The target was Tail assembly protein from Alphaproteobacteria.

Target sequence (residues cited without a prefix): MPSLTVCHPAPDGWSTPYVGIPFVDGGRDRAGCDCWGLVHLVYREVIGINLPTYGEISAHDVARVTERIREDSAGAPWLPVTGAPRPFDVLVMRGKPLHVGVMVDAAHVLHVEAATSAVIVPVSRAPQVRWRREGTFRHEALA

Starting antibody Fv (heavy chain H: and light chain L:, each numbered sequentially): VH: QVQLQESGPELVKPGASVKISCKASGYTSDYNSTSWVKQSNGKSLEWIGIILTPVELVNYNQKFKGKATLTVDQASSTAYMQLNSLTSEDSAVYYCVRKDNQDDPGNYWGQGTTLTVSS VL: DIVLTQSPSSIYASLGERVTLTCKASQDIDDYLNWFQQKPGKSPKTLIYRANQLFDGVPSRFSGGGSGQDYSLTISSLEFEDIGIYYCLQDQKLPYTFGGGTRLEIK

Modelled complex:
Amino acid sequence: MPSLTVCHPAPDGWSTPYVGIPFVDGGRDRAGCDCWGLVHLVYREVIGINLPTYGEISAHDVARVTERIREDSAGAPWLPVTGAPRPFDVLVMRGKPLHVGVMVDAAHVLHVEAATSAVIVPVSRAPQVRWRREGTFRHEALA
Amino acid sequence: QVQLQESGPELVKPGASVKISCKASGYTSDYNSTSWVKQSNGKSLEWIGIILTPVELVNYNQKFKGKATLTVDQASSTAYMQLNSLTSEDSAVYYCVRKDNQDDPGNYWGQGTTLTVSS
Amino acid sequence: DIVLTQSPSSIYASLGERVTLTCKASQDIDDYLNWFQQKPGKSPKTLIYRANQLFDGVPSRFSGGGSGQDYSLTISSLEFEDIGIYYCLQDQKLPYTFGGGTRLEIK
């Protein structure tokens, strides 16, 4: 029998209010976020999931956050995405340091980097993203 | 202020099912979650599961998978929990617990629904 | 599952006394620690969320503290209406879990 559980799409316009949030190292709220902080804020506010901080003591330890996402994908809470991205998937991007963002849809990512504010950009065309993609991960609660 | 009204007490026979409702009033946030909690013997508290709105994803405590089914009617701001194959071990007080994800992240508790399963 | 251990299990205190309850988590829960009160025969009422944030309508004599694994609830000046059982709840990691409770009574 097919599942009766309905796959629920993201609410219309959920991502727009996050555009413009300034980068703040260690930030986890609308006054400012770092890259993981923005993902964490979206998950808490839009979905209602309290993500791990992945090293709350050192907010600039993005490499450690990224490695824990990869390690956790073997056992949860993160599952590697091999098909088209969906809203709320976490995109991991190469860089120094490594970087993360949250997918708005199959083609766009919401992210914030040092010395900027949060933006939504197309993953295939934006120079700051297109050559940096390392992998996409889905939280097990959203699978 | 948010108020949660659960459906009233239930006296049921073993093997039956029951569906408990939890209606929220007093706020309009679409981004919320509802958890369900079992309190046995007036003390022991167990989290059953959570339904996340508006995405309507459900996470169960493994202990309650197959026992509980969580649903929501977003238009009426009403959450539901169905308990199946009832036994005397299911006799307890059941609470709904609602959180607004964005405006007030604290938990609002329903008044509780007493379920008595007896032959 | 994250285990929450509350202590003491019971407190007998006088009106006007300062009372402190503790809740220890088996792992870091990133301040996702909530406190609620249950008076005899009544439903629970939230007091504190995110370790130290006062819930709307809760008297200012209640405060929360701590971080990491170690959290506390303080009542600065005990009042008669504070009789009941106090529970902690972590909502950082599923399944969410509760402490065993601390019973507070007036001498």
């Amino acid at each position: 029998m097919p599942s009766l559980t309905v796959c629920h799409p993201a609410p219309d316009g959920w991502s727009t209010p996050y555009v413009g949030i300034p980068f703040v190292d260690g930030g986890r709220d609308r006054a400012g976020c770092d890259c993981w902080g923005l993902v964490h804020l979206v998950y808490r506010e839009v979905i209602g999931i309290n993500l791990p901080t992945y090293g709350e003591i050192s907010a600039h330890d993005v490499a450690r956050v990224t490695e824990r996402i990869r390690e956790d994908s073997a056992g949860a809470p993160w599952l590697p995405v091999t098909g088209a991205p969906r809203p709320f998937d976490v995109l991991v991007m190469r860089g120094k340091p490594l970087h993360v963002g949250v997918m708005v849809d199959a083609a766009h990512v919401l992210h914030v980097e040092a010395a900027t504010s949060a933006v939504i950009v197309p993953v295939s065309r934006a120079p700051q993203v297109r050559w940096r993609r390392e992998g996409t991960f889905r939280h097990e609660a959203l699978a | 202020q948010v108020q949660l009204q659960e459906s009233g007490p239930e006296l049921v026979k073993p093997g039956a099912s029951v569906k408990i409702s939890c209606k929220a009033s007093g706020y309009t946030s679409d981004y919320n979650s509802t958890s369900w909690v079992k309190q046995s013997n007036g003390k022991s508290l167990e989290w059953i599961g959570i339904i996340l709105t508006p995405v309507e994803l459900v996470n169960y405590n493994q202990k309650f998978k197959g026992k509980a089914t969580l649903t929501v009617d977003q238009a009426s701001s009403t959450a539901y929990m169905q308990l199946n194959s009832l036994t005397s071990e299911d006799s307890a007080v059941y609470y709904c617990v609602r959180k607004d994800n964005q405006d007030d992240p604290g938990n609002y508790w329903g008044q509780g629904t007493t379920l008595t399963v007896s032959s | 599952d994250i285990v929450l251990t509350q202590s003491p299990s019971s407190i007998y205190a006088s009106l006007g006394e300062r009372v402190t309850l503790t809740c220890k988590a088996s792992q870091d829960i990133d301040d996702y620690l909530n406190w609620f009160q249950q008076k005899p025969g009544k439903s629970p009422k939230t007091l504190i969320y995110r370790a130290n944030q006062l819930f709307d309508g809760v008297p200012s004599r209640f405060s929360g503290g701590g971080s990491g694994q170690d959290y506390s609830l303080t009542i600065s000046s005990l009042e008669f209406e504070d009789i009941g059982i106090y529970y902690c709840l972590q909502d950082q990691k599923l399944p969410y879990t509760f402490g065993g409770g601390t019973r507070l009574e007036i001498k």

All structures and outcomes below were computed rather than measured, so real binding may differ.

## Round 1: H:57

Substituting L to V at position H:57, in CDR-H2, was predicted to strengthen binding. Valine rested against the target's L142 as leucine had, and nearby H:N59 gained a contact with A141. The shorter side chain may have let the loop settle closer. The substitution was kept.

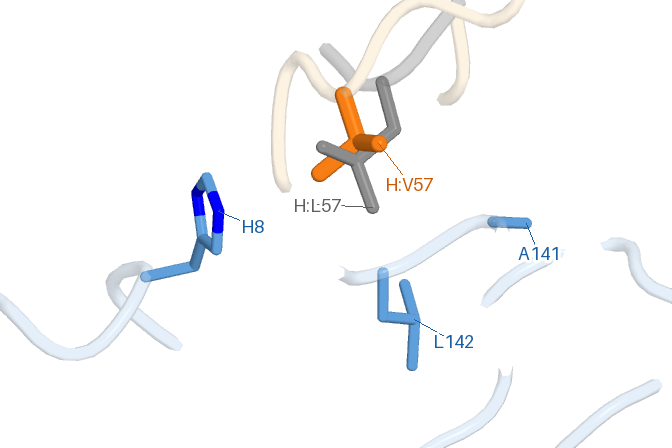
L to V at position H:57, with the old side chain gray, the new one orange and target residues H8, A141 and L142 blue. Throughout, dashed lines are the polar contacts of just the one model drawn; the description keeps to bonds found in a majority of the models.

## Round 2: H:58

Changing V to I at position H:58 left predicted binding about the same. Neither side chain made lasting contact with the target, so the extra carbon apparently had nothing to add. Valine stayed.

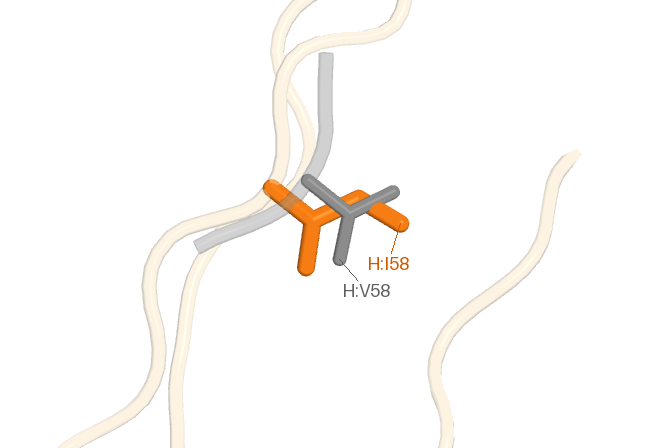
V to I at position H:58, with no target residue near enough to draw.

## Round 3: L:91

In CDR-L3, D to L at position L:91 made little difference to predicted binding and was not adopted. Both residues hydrogen-bonded to the target's N50 through their own backbone, which probably explains why the side chain's charge was dispensable.

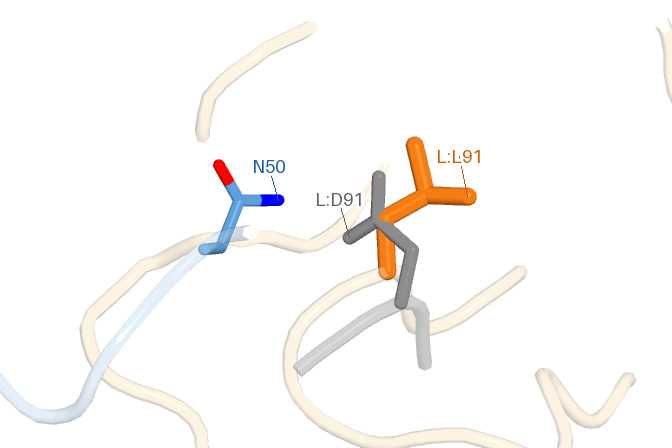
D to L at position L:91, beside target residue N50.

## Round 4: H:101

The substitution N to A at position H:101, in CDR-H3, was predicted to weaken binding greatly. Asparagine had lain against E45 and hydrogen-bonded to the backbone of I47; with alanine, the antibody could not be placed reliably on the target. Losing the amide was a plausible cause, since a methyl group cannot make that bond. Asparagine was retained.

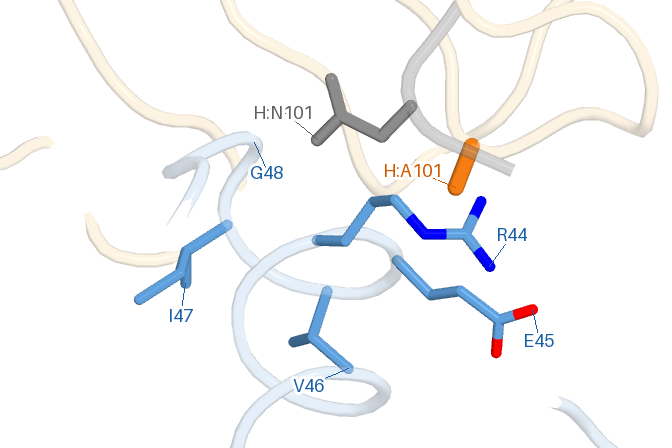
N to A at position H:101, with target residues R44 through G48.

## Round 5: L:32 and L:96

Together, Y to H at position L:32 and Y to F at position L:96 were predicted to weaken binding sharply. In CDR-L1, L:Y32 had hydrogen-bonded to H40 and leaned on N50, while L:Y96 in CDR-L3 only grazed G48. The variant gave no dependable model of the complex. Shortening L:32 may have cost its bond, but neither substitution was tested alone. Both were dropped.

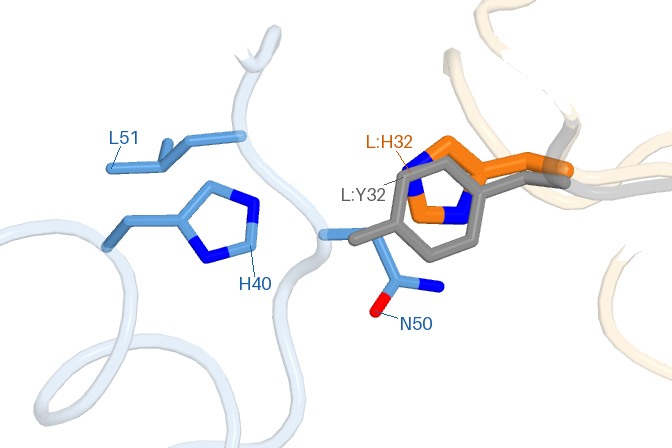
Y to H at position L:32, overlaid on the earlier design's pose, with target residues H40, N50 and L51.

## Round 6: H:57

Changing V to W at position H:57 was predicted to weaken binding severely. Valine had sat against L142, whereas tryptophan left the binding arrangement uncertain. Its fused rings may have been too bulky for the space available in this design, and valine remained.

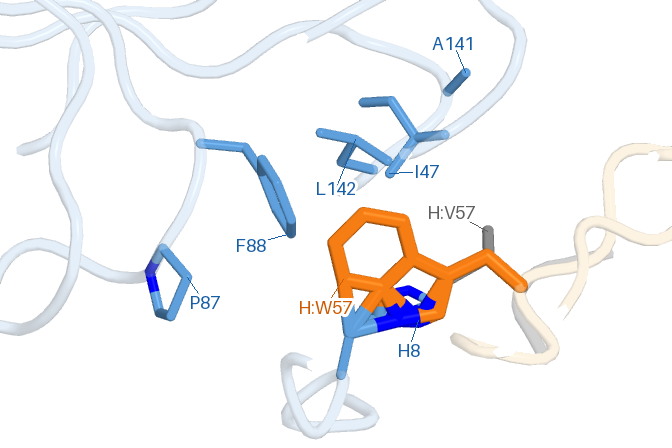
V to W at position H:57, with target residues including I47, F88, A141 and L142.

## Round 7: H:52 and H:102

Pairing L to I at position H:52 with Q to L at position H:102 was predicted to weaken binding greatly. H:L52 in CDR-H2 had contacted I49, and H:Q102 in CDR-H3 had contacted E45, but the variant's contacts could not be assigned with confidence. Branching near the backbone at H:52 or a nonpolar group beside charged E45 could each have been responsible. Neither substitution was kept.

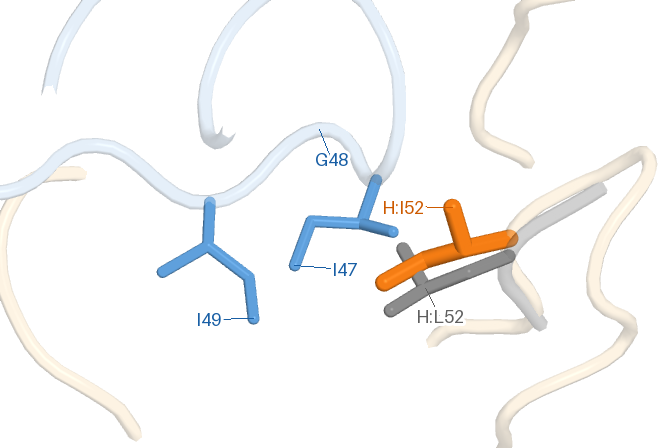
L to I at position H:52, with target residues I47, G48 and I49.

## Round 8: H:52

The substitution L to S at position H:52 was predicted to strengthen binding. Where leucine had pressed on I49, serine lay against I47 and hydrogen-bonded to its backbone. The antibody also shifted: H:Y31 and H:P54 left P11, while H:Y31 met E45, H:V55 met F88 and H:V57 met I47.

A small polar residue seemingly suited this accessible stretch of target backbone and allowed a better fit nearby. This variant became the best design so far.

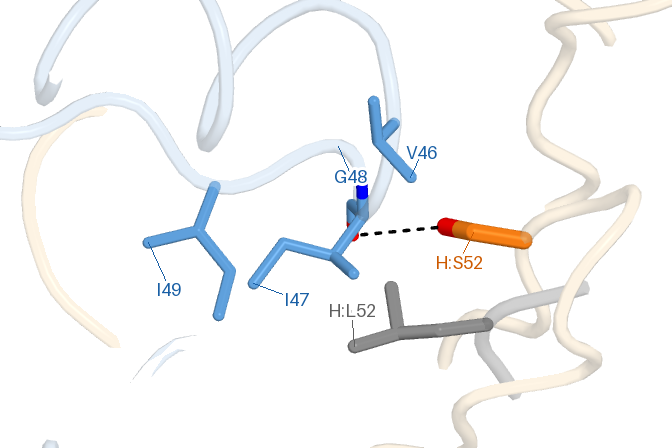
L to S at position H:52, with target residues V46 through I49.

## Round 9: L:30

Predicted binding hardly moved with D to G at position L:30, in CDR-L1. Aspartate had touched T53 and hydrogen-bonded to its side chain and backbone, whereas glycine made no persistent contact. The contacts did not explain why that loss was tolerated. Aspartate stayed.

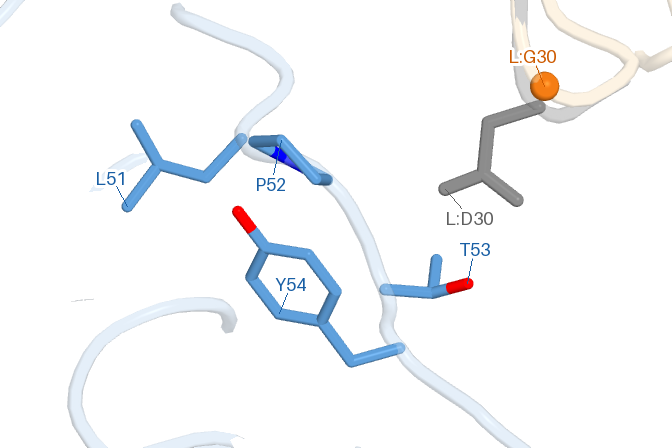
D to G at position L:30, with target residues L51 through Y54.

## Round 10: L:32 and L:92

Combining Y to Q at position L:32 with Q to M at position L:92 was predicted to weaken binding. L:Q32 still lay against N50, but hydrogen-bonded to it instead of H40. In CDR-L3, L:M92 merely brushed N50, lacking the amide with which glutamine had bonded to that residue's backbone. L:D30 also lost its packing against T53. Either substitution could have caused the decline, and both were discarded.

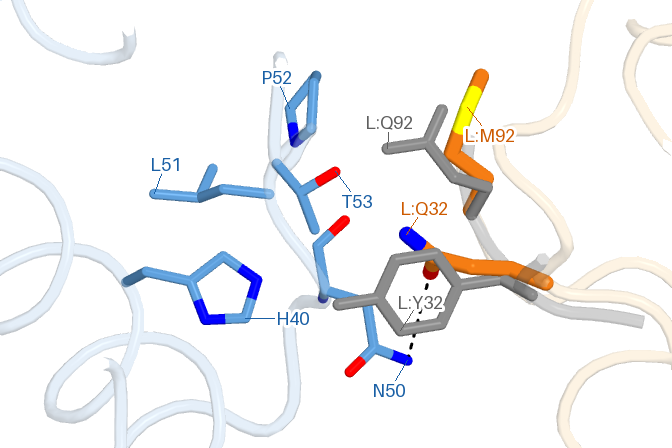
Y to Q at position L:32 and Q to M at position L:92, with target residues H40 and N50 through T53.

## Round 11: H:101

Changing N to Y at position H:101 was predicted to weaken binding drastically. In the best design so far, asparagine lay against E45, hydrogen-bonded to that residue's backbone and used its own backbone to bond to R44. Tyrosine produced no trustworthy placement, perhaps because its ring could not fit so close to the target's main chain. It was rejected.

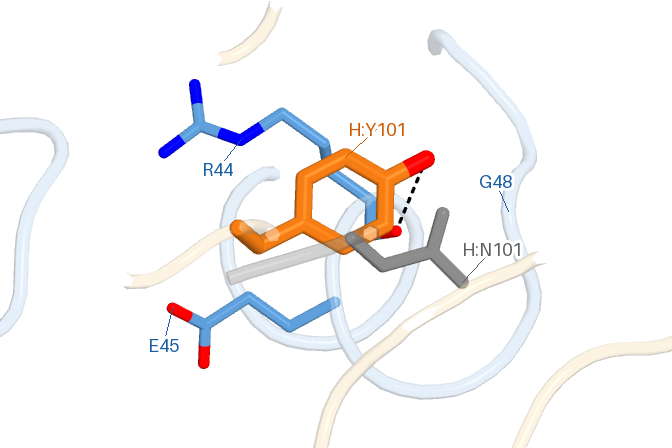
N to Y at position H:101, with target residues R44, E45 and G48.

## Round 12: L:50

In CDR-L2, R to N at position L:50 was predicted to leave binding essentially unchanged. Neither residue engaged the target consistently, which suggested a peripheral position. L:Q92 lost its hydrogen bond to the backbone of the target's N50 without evident cost. Arginine was retained.

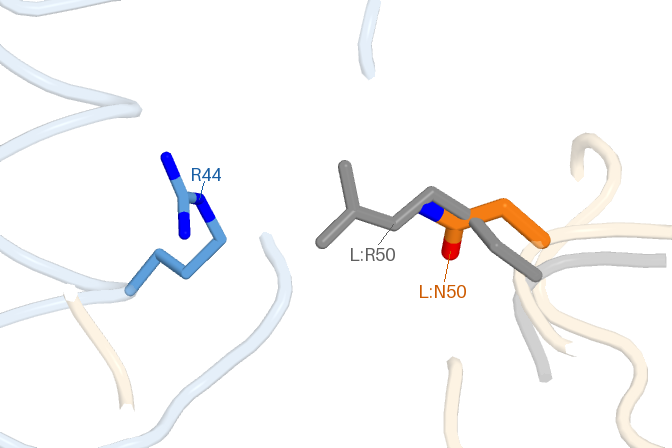
R to N at position L:50, near target residue R44.

## Round 13: H:31

Substituting Y to L at position H:31, in CDR-H1, had little effect on predicted binding. Tyrosine had hydrogen-bonded to the backbone of W14 and touched E45 and V46; leucine kept only the E45 contact. That packing may have been sufficient, but the substitution was not carried forward.

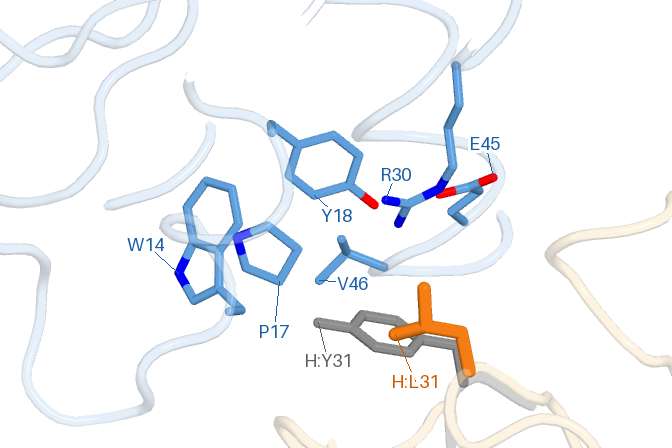
Y to L at position H:31, with target residues including W14, Y18, E45 and V46.

## Round 14: H:101

The substitution N to Q at position H:101 was predicted to weaken binding. Glutamine preserved the interactions with R44 and E45 and also reached G48, while the antibody shifted and H:V55 met P11. The contacts alone did not explain the decline, though the longer side chain may have forced a less favorable fit. Asparagine again stayed.

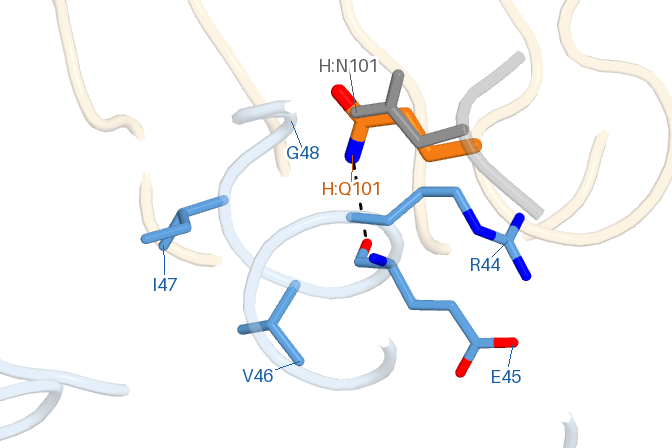
N to Q at position H:101, with target residues R44 through G48.

## Round 15: H:54 and H:103

Introduced together, P to L at position H:54 and D to N at position H:103 were predicted to strengthen binding. In CDR-H2, leucine reached W14 on a target helix, where proline had made no stable contact. Neither residue at H:103, in CDR-H3, held on to the target. Meanwhile, I47 lost its hydrogen bond from H:S52 and its packing with H:V57.

Covering the nonpolar tryptophan may have outweighed those losses, although removing a negative charge at H:103 could also have helped. Both substitutions were kept.

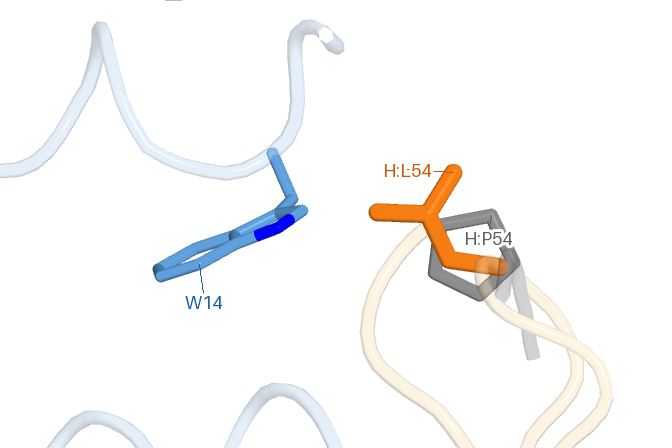
P to L at position H:54, beside target residue W14.

## Round 16: H:57

Changing V to F at position H:57 was predicted to strengthen binding, and it was adopted. Valine had only skimmed I47 and L142, whereas phenylalanine settled against I47, I49, A141 and L142. H:S52 regained its hydrogen bond to the backbone of I47, while L:Y96 lost one to the backbone of G48.

The flat ring probably filled this hydrophobic patch well. Size alone could not explain the series, since valine had outperformed both leucine and tryptophan. Shape may have mattered, as may the intervening shift of the antibody.

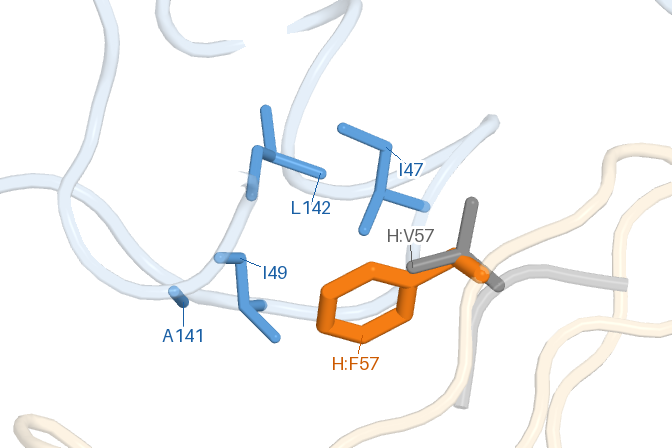
V to F at position H:57, with target residues I47, I49, A141 and L142.

## The resulting design

The best design overall came from round 16 and was predicted to bind far more strongly than the start. It carried the new residues H:S52, H:L54, H:F57 and H:N103.

Final sequence: VH: QVQLQESGPELVKPGASVKISCKASGYTSDYNSTSWVKQSNGKSLEWIGIISTLVEFVNYNQKFKGKATLTVDQASSTAYMQLNSLTSEDSAVYYCVRKDNQNDPGNYWGQGTTLTVSS VL: DIVLTQSPSSIYASLGERVTLTCKASQDIDDYLNWFQQKPGKSPKTLIYRANQLFDGVPSRFSGGGSGQDYSLTISSLEFEDIGIYYCLQDQKLPYTFGGGTRLEIK

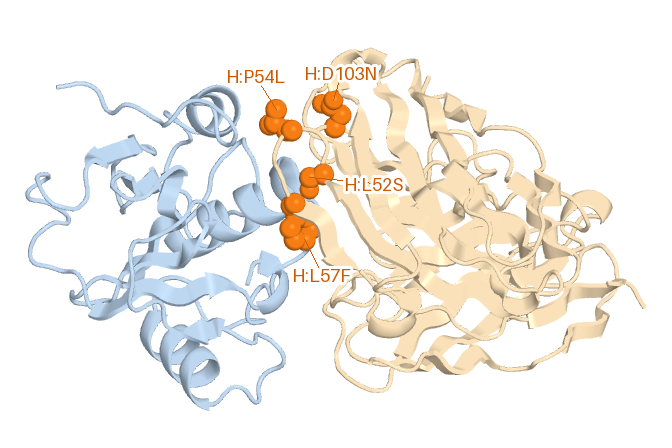
The final complex, with the target pale blue, the binder pale orange and side chains that differ from the start as orange spheres.

## What the target favored

The predictions favored a hydrophobic CDR-H2 face, with H:F57 against I47, I49, A141 and L142, and H:V55 against W14, V46 and F88. H:L54 extended that face on W14, though its benefit was never separated from that of H:N103. Beside it, they favored compact polar side chains that bonded to the target's backbone: serine at H:52 for I47, and asparagine at H:101 for E45.

Tyrosine at L:32, reaching H40, and glutamine at H:102, against E45, seemed worth preserving, although both were altered only in paired substitutions. H:31, H:58, L:30, L:50 and L:91 tolerated the substitutions tried without gaining from them. The predictions argued against tryptophan at H:57, at least in the earlier pose, and most consistently against shortening, lengthening or enlarging the asparagine at H:101.